The target was a VOC family protein from Actinomycetota: MTQTATPNPVTWFEIHSADPDRTKAFYGSVFGWTFDDSMPGYSMIDLGDGAPIGGGIAHNDNQYPNDAVFLVQVPDVAAALAAVTEHGGSVVAEQQQTPIGLTFGYAANPDGSVFGVWCPPAE

The starting binder was a nanobody (VHH): QVQLVESGGGLVQVGGSLRLSCVVSGSVRNILAMGWYRQAPGKRREMVADIAFSGSTEYAGSVKGRFTISRDNAKKTSYLQMNNVKPEDTGVYYCRLFSRKVYWGQGTQVTVSS

Predicted starting complex, target first:
């Protein structure tokens, strides 16, 4: 059996911060990033038209760690989270859906490293 | 180079109607949503309407029932139908595109006069 599935790509990253304004100032000063704050509680990062992935900065509500996580794009978030559990990981946050139909969730690998999964809205 | 081109702004009488259009030019992949924001003189820019690529819509309370957002995915275009306009609808209307990053148009002026 030599057929292989196409790997699910990393297409997003998130920085979770108790102080998003300070975080934006830091990345702006060091790397020249600019930000769009039109969505409440979430800053979209402008990395340019040619950037291979996109990213955002989210307020962690002082209830979660300051961290940076990648997000894997998957066709079905609930199925991906189930597969994480089957392979020795854990679910950190079950599937959630935004008003535009984008779904996402967060998991940890067996070592406890947190990452996300997401799926764009259906056409 | 990606650009958002708004059209349809102008002068409209109180109670009248106006239709705004926003066309995406250039190559954009993974469009997740398009929307309209507005900024009145002396005010902050505020969301007016959003439409997801799936068709789901969201409106600011102040325009609900009077404005309708729609889109044509084949033309990469969003529309804002403004009915029963009021003086408080006066402002610059900006098209917004949500994809791997956020894009803004340069804005189109809408002026509601009695």
């Amino acid at each position: 059996m030599t057929q292989t599935a196409t790997p699910n790509p990393v297409t997003w990253f998130e920085i979770h911060s108790a102080d998003p304004d300070r975080t934006k100032a830091f990345y702006g000063s060091v790397f020249g990033w600019t930000f769009d704050d039109s969505m409440p509680g979430y800053s979209m990062i402008d990395l340019g038209d040619g950037a291979p992935i996109g990213g955002g900065i989210a307020h962690n509500d002082n209830q979660y760690p300051n961290d940076a996580v990648f997000l894997v794009q998957v066709p079905d978030v609930a199925a991906a989270l189930a597969a994480v559990t089957e392979h020795g990981g854990s679910v950190v946050a079950e599937q959630q859906q935004t008003p535009i139909g984008l779904t996402f969730g967060y998991a940890a690998n067996p070592d406890g490293s947190v990452f996300g999964v997401w799926c764009p809205p259906a056409e | 180079q990606v650009q958002l081109v708004e059209s349809g702004g102008g002068l409209v009488q109180v109670g009248g109607s106006l239709r705004l259009s926003c066309v995406v030019s250039g190559s954009v992949r993974n469009i997740l949503a398009m929307g309209w924001y507005r900024q009145a003189p002396g005010k902050r820019r505020e969301m007016v309407a959003d439409i997801a690529f799936s068709g789901s819509t969201e409106y600011a309370g102040s325009v609900k029932g009077r404005f309708t957002i729609s889109r044509d995915n084949a033309k990469k275009t969003s529309y804002l139908q403004m009915n029963n306009v009021k003086p408080e609808d006066t402002g610059v209307y900006y098209c917004r595109l949500f994809s791997r990053k956020v894009y803004w148009g340069q804005g189109t002026q809408v002026t509601v006069s009695s």

Residues are numbered sequentially along each chain, without antibody numbering conventions. All structures and binding outcomes here are computed predictions, with no affinity measurements behind them.

The site combined acidic and greasy surfaces. The binder's CDR3 loop lay against target M44 and reached the target's D36, D46 and D49, while framework residues met target S38. CDR1 and CDR2 faced the target's loops around I100 and P121. In each round, a script made substitutions in the incumbent, the best design so far.

Round 1 tried R96V+F98M in CDR3, where R96 hydrogen-bonded to target S38 and F98 rested against target M44 and I100. Predicted binding was much weaker, and the variant could not be placed reliably on the target. Valine's side chain cannot form a hydrogen bond, a plausible cost, though the two substitutions were not separated.

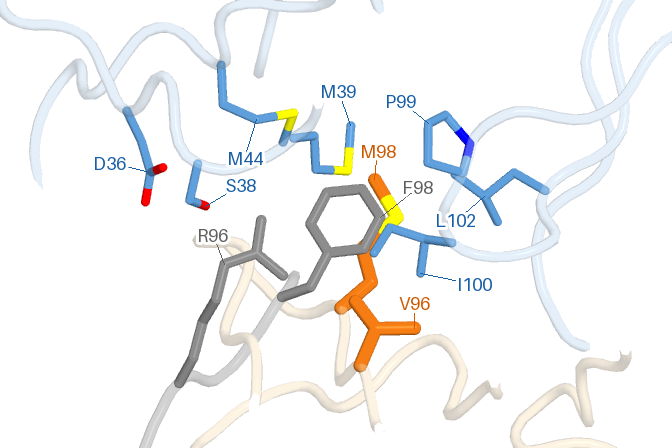
F98M+R96V near target S38, M44 and I100, with old side chains in gray, new ones in orange and target residues in blue. Here and below, any dashes link polar atoms that lie close in one sampled model; the text follows the consensus of the predictions, so the two can differ.

In round 2, R100T+Y103H replaced CDR3 residues that hydrogen-bonded to the backbone of target P52 and to target D49, respectively. Computed binding went down. No dependable complex emerged, but the shorter side chains may have fallen short of those partners.

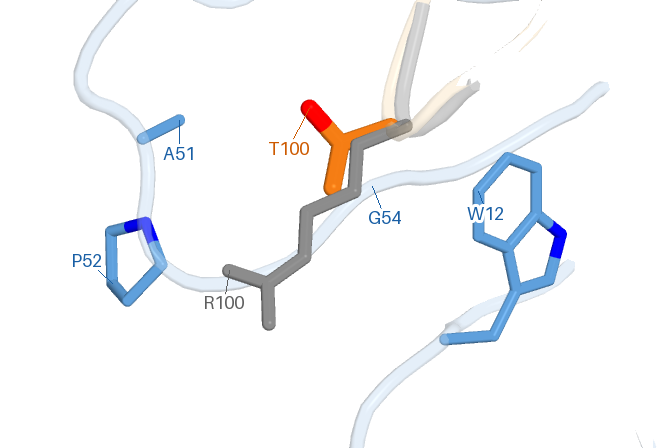
R100T beside target W12, A51, P52 and G54.

F98Y+V102T, in round 3, changed the CDR3 residues covering target M44, with F98 also touching target I100 and V102 target D36. The pair was predicted to be harmful, and its placement was uncertain. Each substitution added a hydroxyl, which may be costly to bury against a methionine.

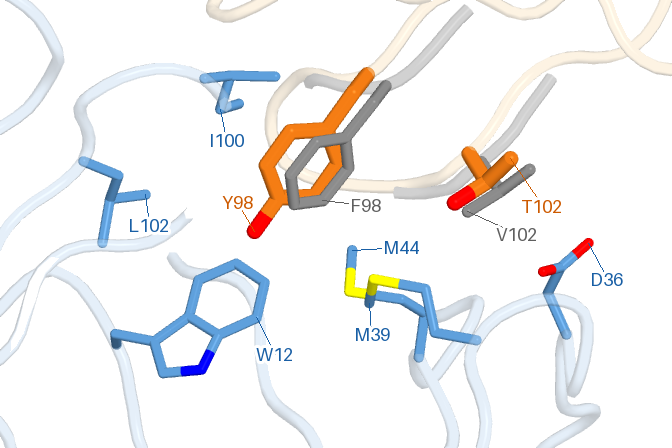
F98Y+V102T with target D36, M44 and I100.

Round 4 made S99M+Y103F in CDR3. S99 only grazed target W12 and M44, while Y103 leaned on target D49 and hydrogen-bonded to it. Predicted binding was sharply reduced, with no trustworthy structure. Phenylalanine lacks tyrosine's hydrogen-bonding hydroxyl, although crowding by the new methionine could also have mattered.

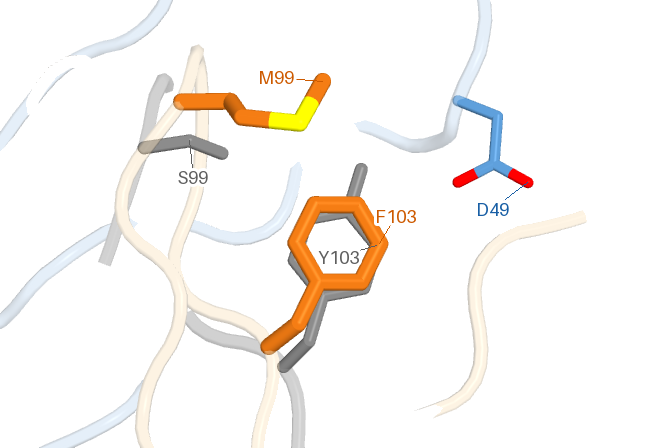
Y103F+S99M, shown with target D49.

Round 5 combined S56V+R100G+K101T. S56 in CDR2 brushed target P99, R100 bonded to the target's P52 backbone, and K101 in CDR3 formed salt bridges with target D46 and D49. Computed binding went down steeply, leaving the new contacts unresolved. Removing positive charge beside those aspartates was a likely contributor.

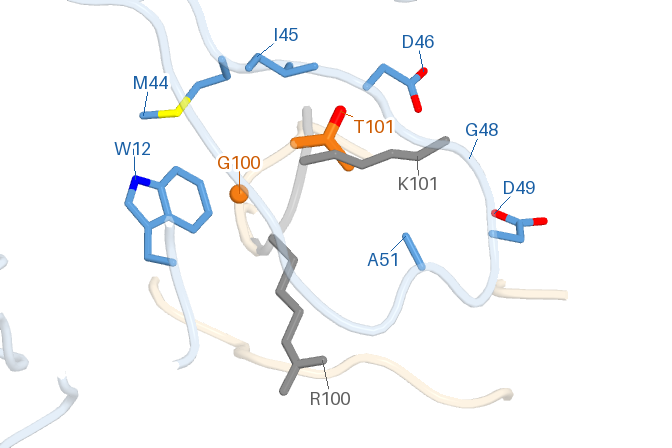
R100G+K101T near target D46, D49 and A51.

R96Q+Y103L followed in round 6, at the residues hydrogen-bonded to target S38 and D49. It was expected to hurt badly, and no clear binding arrangement was found. Leucine offers an aspartate no polar partner, and glutamine lacks arginine's reach and charge, so either could have contributed.

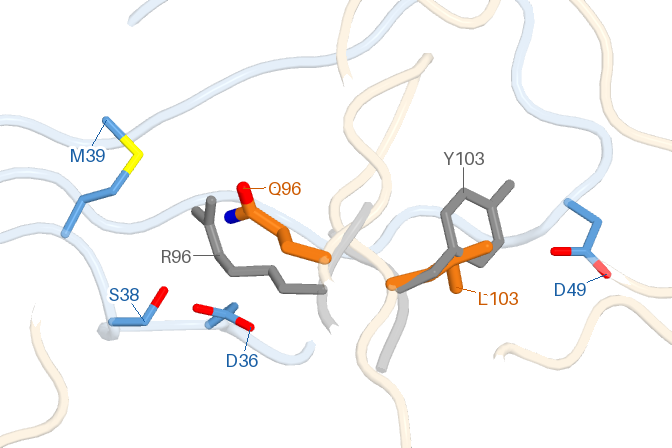
R96Q+Y103L with target D36, S38 and D49.

Round 7 tested S54W+R96H. S54 in CDR2 lightly touched target I100, P121 and A122, and R96 held target S38. Predicted binding was far weaker, and the variant's position was unreliable. Tryptophan may have been too bulky, or histidine too short to stand in for arginine.

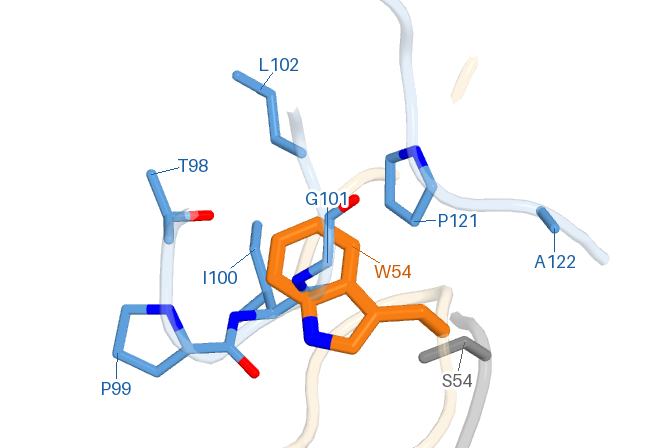
S54W, laid onto the incumbent's pose, near target I100, P121 and A122.

In round 8, E58G+Y103H altered a CDR2 residue skimming target P99 and the tyrosine bonded to target D49. Predicted binding was reduced, without a dependable structure. Every replacement of Y103 had accompanied a loss, suggesting that its hydroxyl suited D49, though none was tested alone.

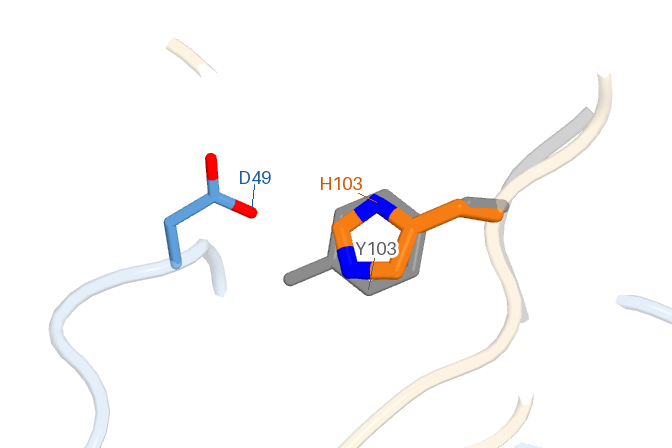
Y103H beside target D49.

Round 9 brought A52V+V102Y. A52 in CDR2 sat against target I100, and V102 against target D36 and M44. Computed binding went down. The new contacts could not be established, but both side chains grew, perhaps beyond the space available.

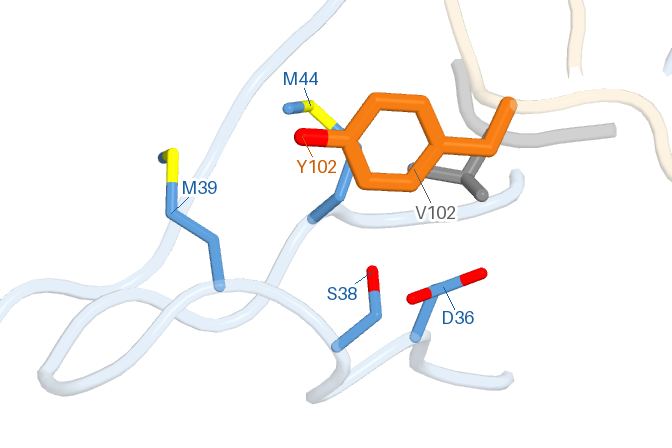
V102Y among target D36, S38, M39 and M44.

Round 10 tried S56I+R100N, where the serine had brushed target P99 and the arginine had bonded to the backbone of target P52. Predicted binding improved, and this became the incumbent. Binder I56 now nestled against target I100, while binder N100 made only glancing contacts, including target W12 and G48. Elsewhere, binder L32 gained target W118, binder A52 and S54 settled onto target P121, and binder A33 lost target I100. The greasy pairing of isoleucines may have helped, but its effect was not isolated.

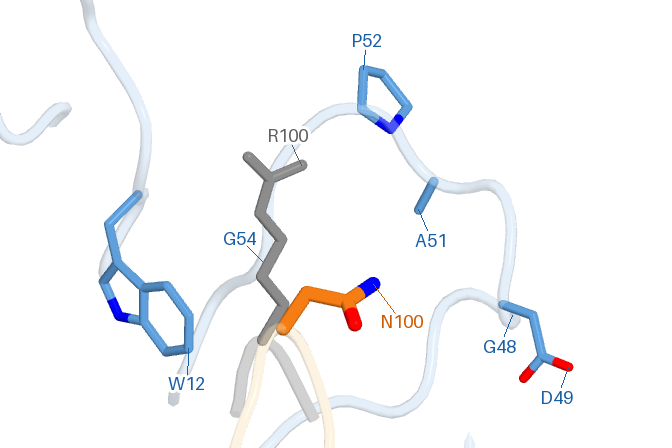
R100N near target W12, G48, A51 and P52.

Round 11 made F53S+S54G in CDR2. In the incumbent, F53 had no lasting contact, while S54 lay along target P121 to E123 and hydrogen-bonded to the A122 backbone. Computed binding went up, and both substitutions were kept. Binder S53 just grazed target P121 and A122, and binder G54 bonded to A122 backbone to backbone. Glycine may have eased the main chains together, and shedding an idle aromatic ring may also have helped.

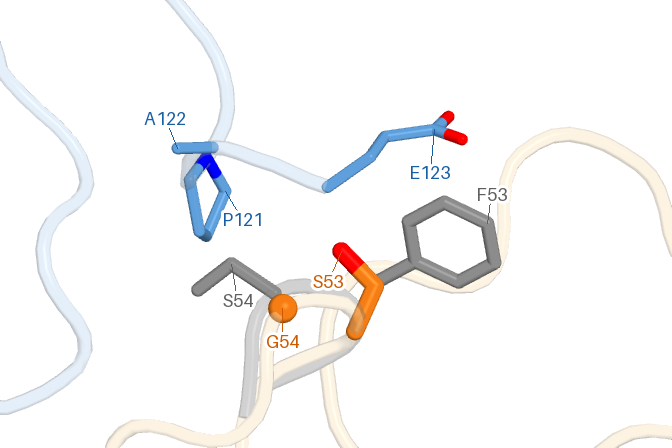
S54G+F53S with target P121, A122 and E123.

G54A+V102G, in round 12, changed that backbone-bonded glycine and the valine resting on target D36 and M44. The pair was predicted to be very harmful. Binder A54 touched target A122 and E123 without the backbone bond, and G102 scarcely reached the valine's partners. Binder F98 lost target I100, although R96 gained a salt bridge with target D36. A gap left by the valine, or an awkward methyl at position 54, could explain the loss.

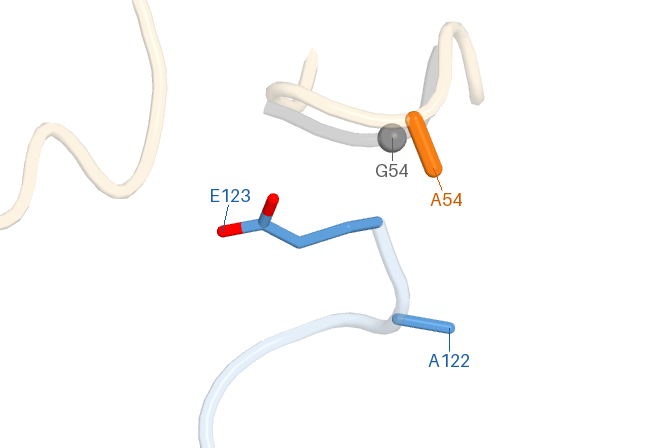
G54A beside target A122 and E123.

Round 13 tested A52L+E58F in CDR2, where A52 contacted target I100 and P121, and E58 by now rested on target P99. Predicted binding was greatly reduced, and the complex could not be modelled with confidence. As with valine earlier, a larger residue at position 52 may not have fitted, though the new ring at 58 was also a suspect.

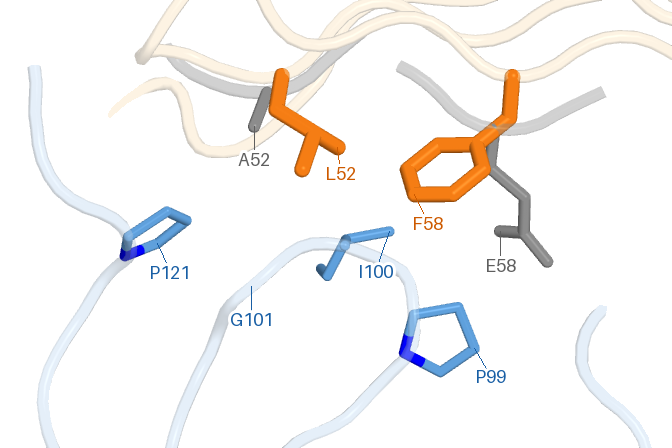
A52L+E58F near target P99, I100 and P121.

Round 14 paired A52G+F98M, changing the same alanine and the ring lying on target M44 and I100. Predicted binding was stronger, giving a new incumbent. Binder G52 only skimmed target I100 and P121, and M98 kept the M44 contact. Binder L32 gained target P120, binder D50 met target I100, and binder N100 hydrogen-bonded to the target's G48 backbone, while binder G54 lost its bond to target A122. Less bulk may have let the loops resettle. F98M was evidently tolerable here, which cast more suspicion on R96V in round 1.

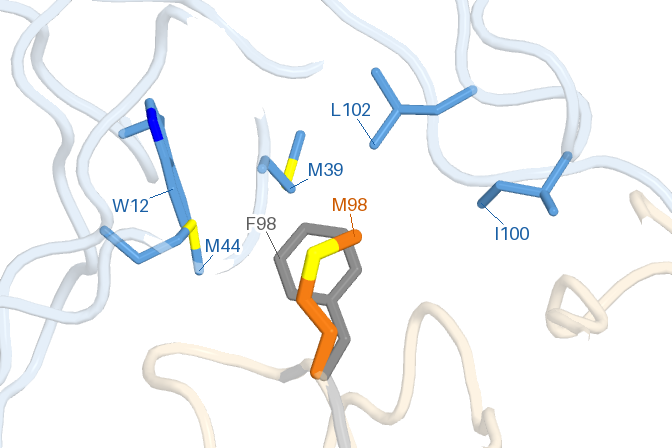
F98M among target W12, M39, M44 and I100.

In round 15, I51L+N100I replaced a CDR2 residue in faint contact with target I100 and the asparagine bonded to target G48. Predicted binding was essentially unchanged, so the incumbent stayed. Binder L51 remained marginal, and the new isoleucine lay against target A51, I53 and G54. That packing may have offset the lost hydrogen bond.

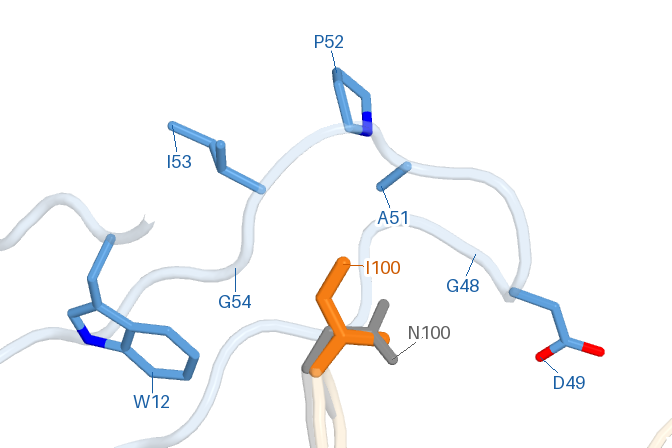
N100I with target G48, A51, I53 and G54.

Round 16 combined R29A+E58D+N100K. R29 in CDR1 had no stable contact, E58 rested on target P99, and N100 bonded to target G48. Computed binding went up, and all three were kept. Binder A29 still had no steady partner, and D58 retained P99. Binder K100 hydrogen-bonded to the backbone of target A51 and lay against target I53 and G54. Lysine thus offered both bonding and packing, plus a positive charge in an acidic neighbourhood, though the other substitutions may share the credit.

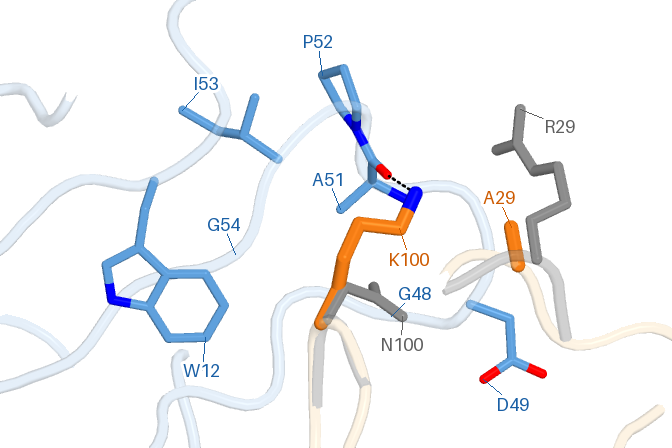
N100K+R29A, shown with target D49, A51, I53 and G54.

That design was the best overall, with far stronger predicted binding than the start. It carried R29A+A52G+F53S+S54G+S56I+E58D+F98M+R100K, giving this sequence: QVQLVESGGGLVQVGGSLRLSCVVSGSVANILAMGWYRQAPGKRREMVADIGSGGITDYAGSVKGRFTISRDNAKKTSYLQMNNVKPEDTGVYYCRLMSKKVYWGQGTQVTVSS

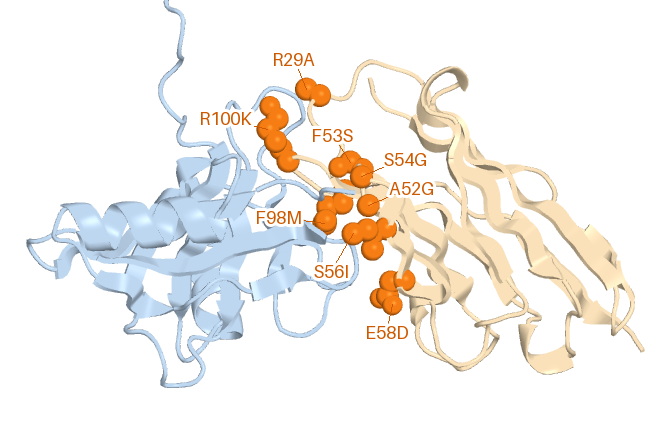
The whole final complex, with the target pale blue, the binder pale orange and side chains that differ from the start as orange spheres.

For this target, the predictions favored polar anchors around a compact greasy centre. Binder R96 bonded to target S38, K101 paired with target D46 and D49, Y103 bonded to target D49, and the unaltered framework residues Y37 and W104 covered target S38, with W104 also bonding to target D36. Binder M98 and V102 supplied nonpolar contact with target M44. Binder position 100 accepted varied chemistry, with lysine in the best design.

Against the target's loops, the predictions favored small residues at binder positions 52 to 54, a hydrophobic I56 joining binder D50 on target I100, an acidic residue at 58 beside target P99, and binder L32 on target W118 and P120. They argued against replacing binder R96, K101, V102 or Y103, and against adding bulk at 52 or 54. Because substitutions always came in groups, each of these single-position preferences remains an inference.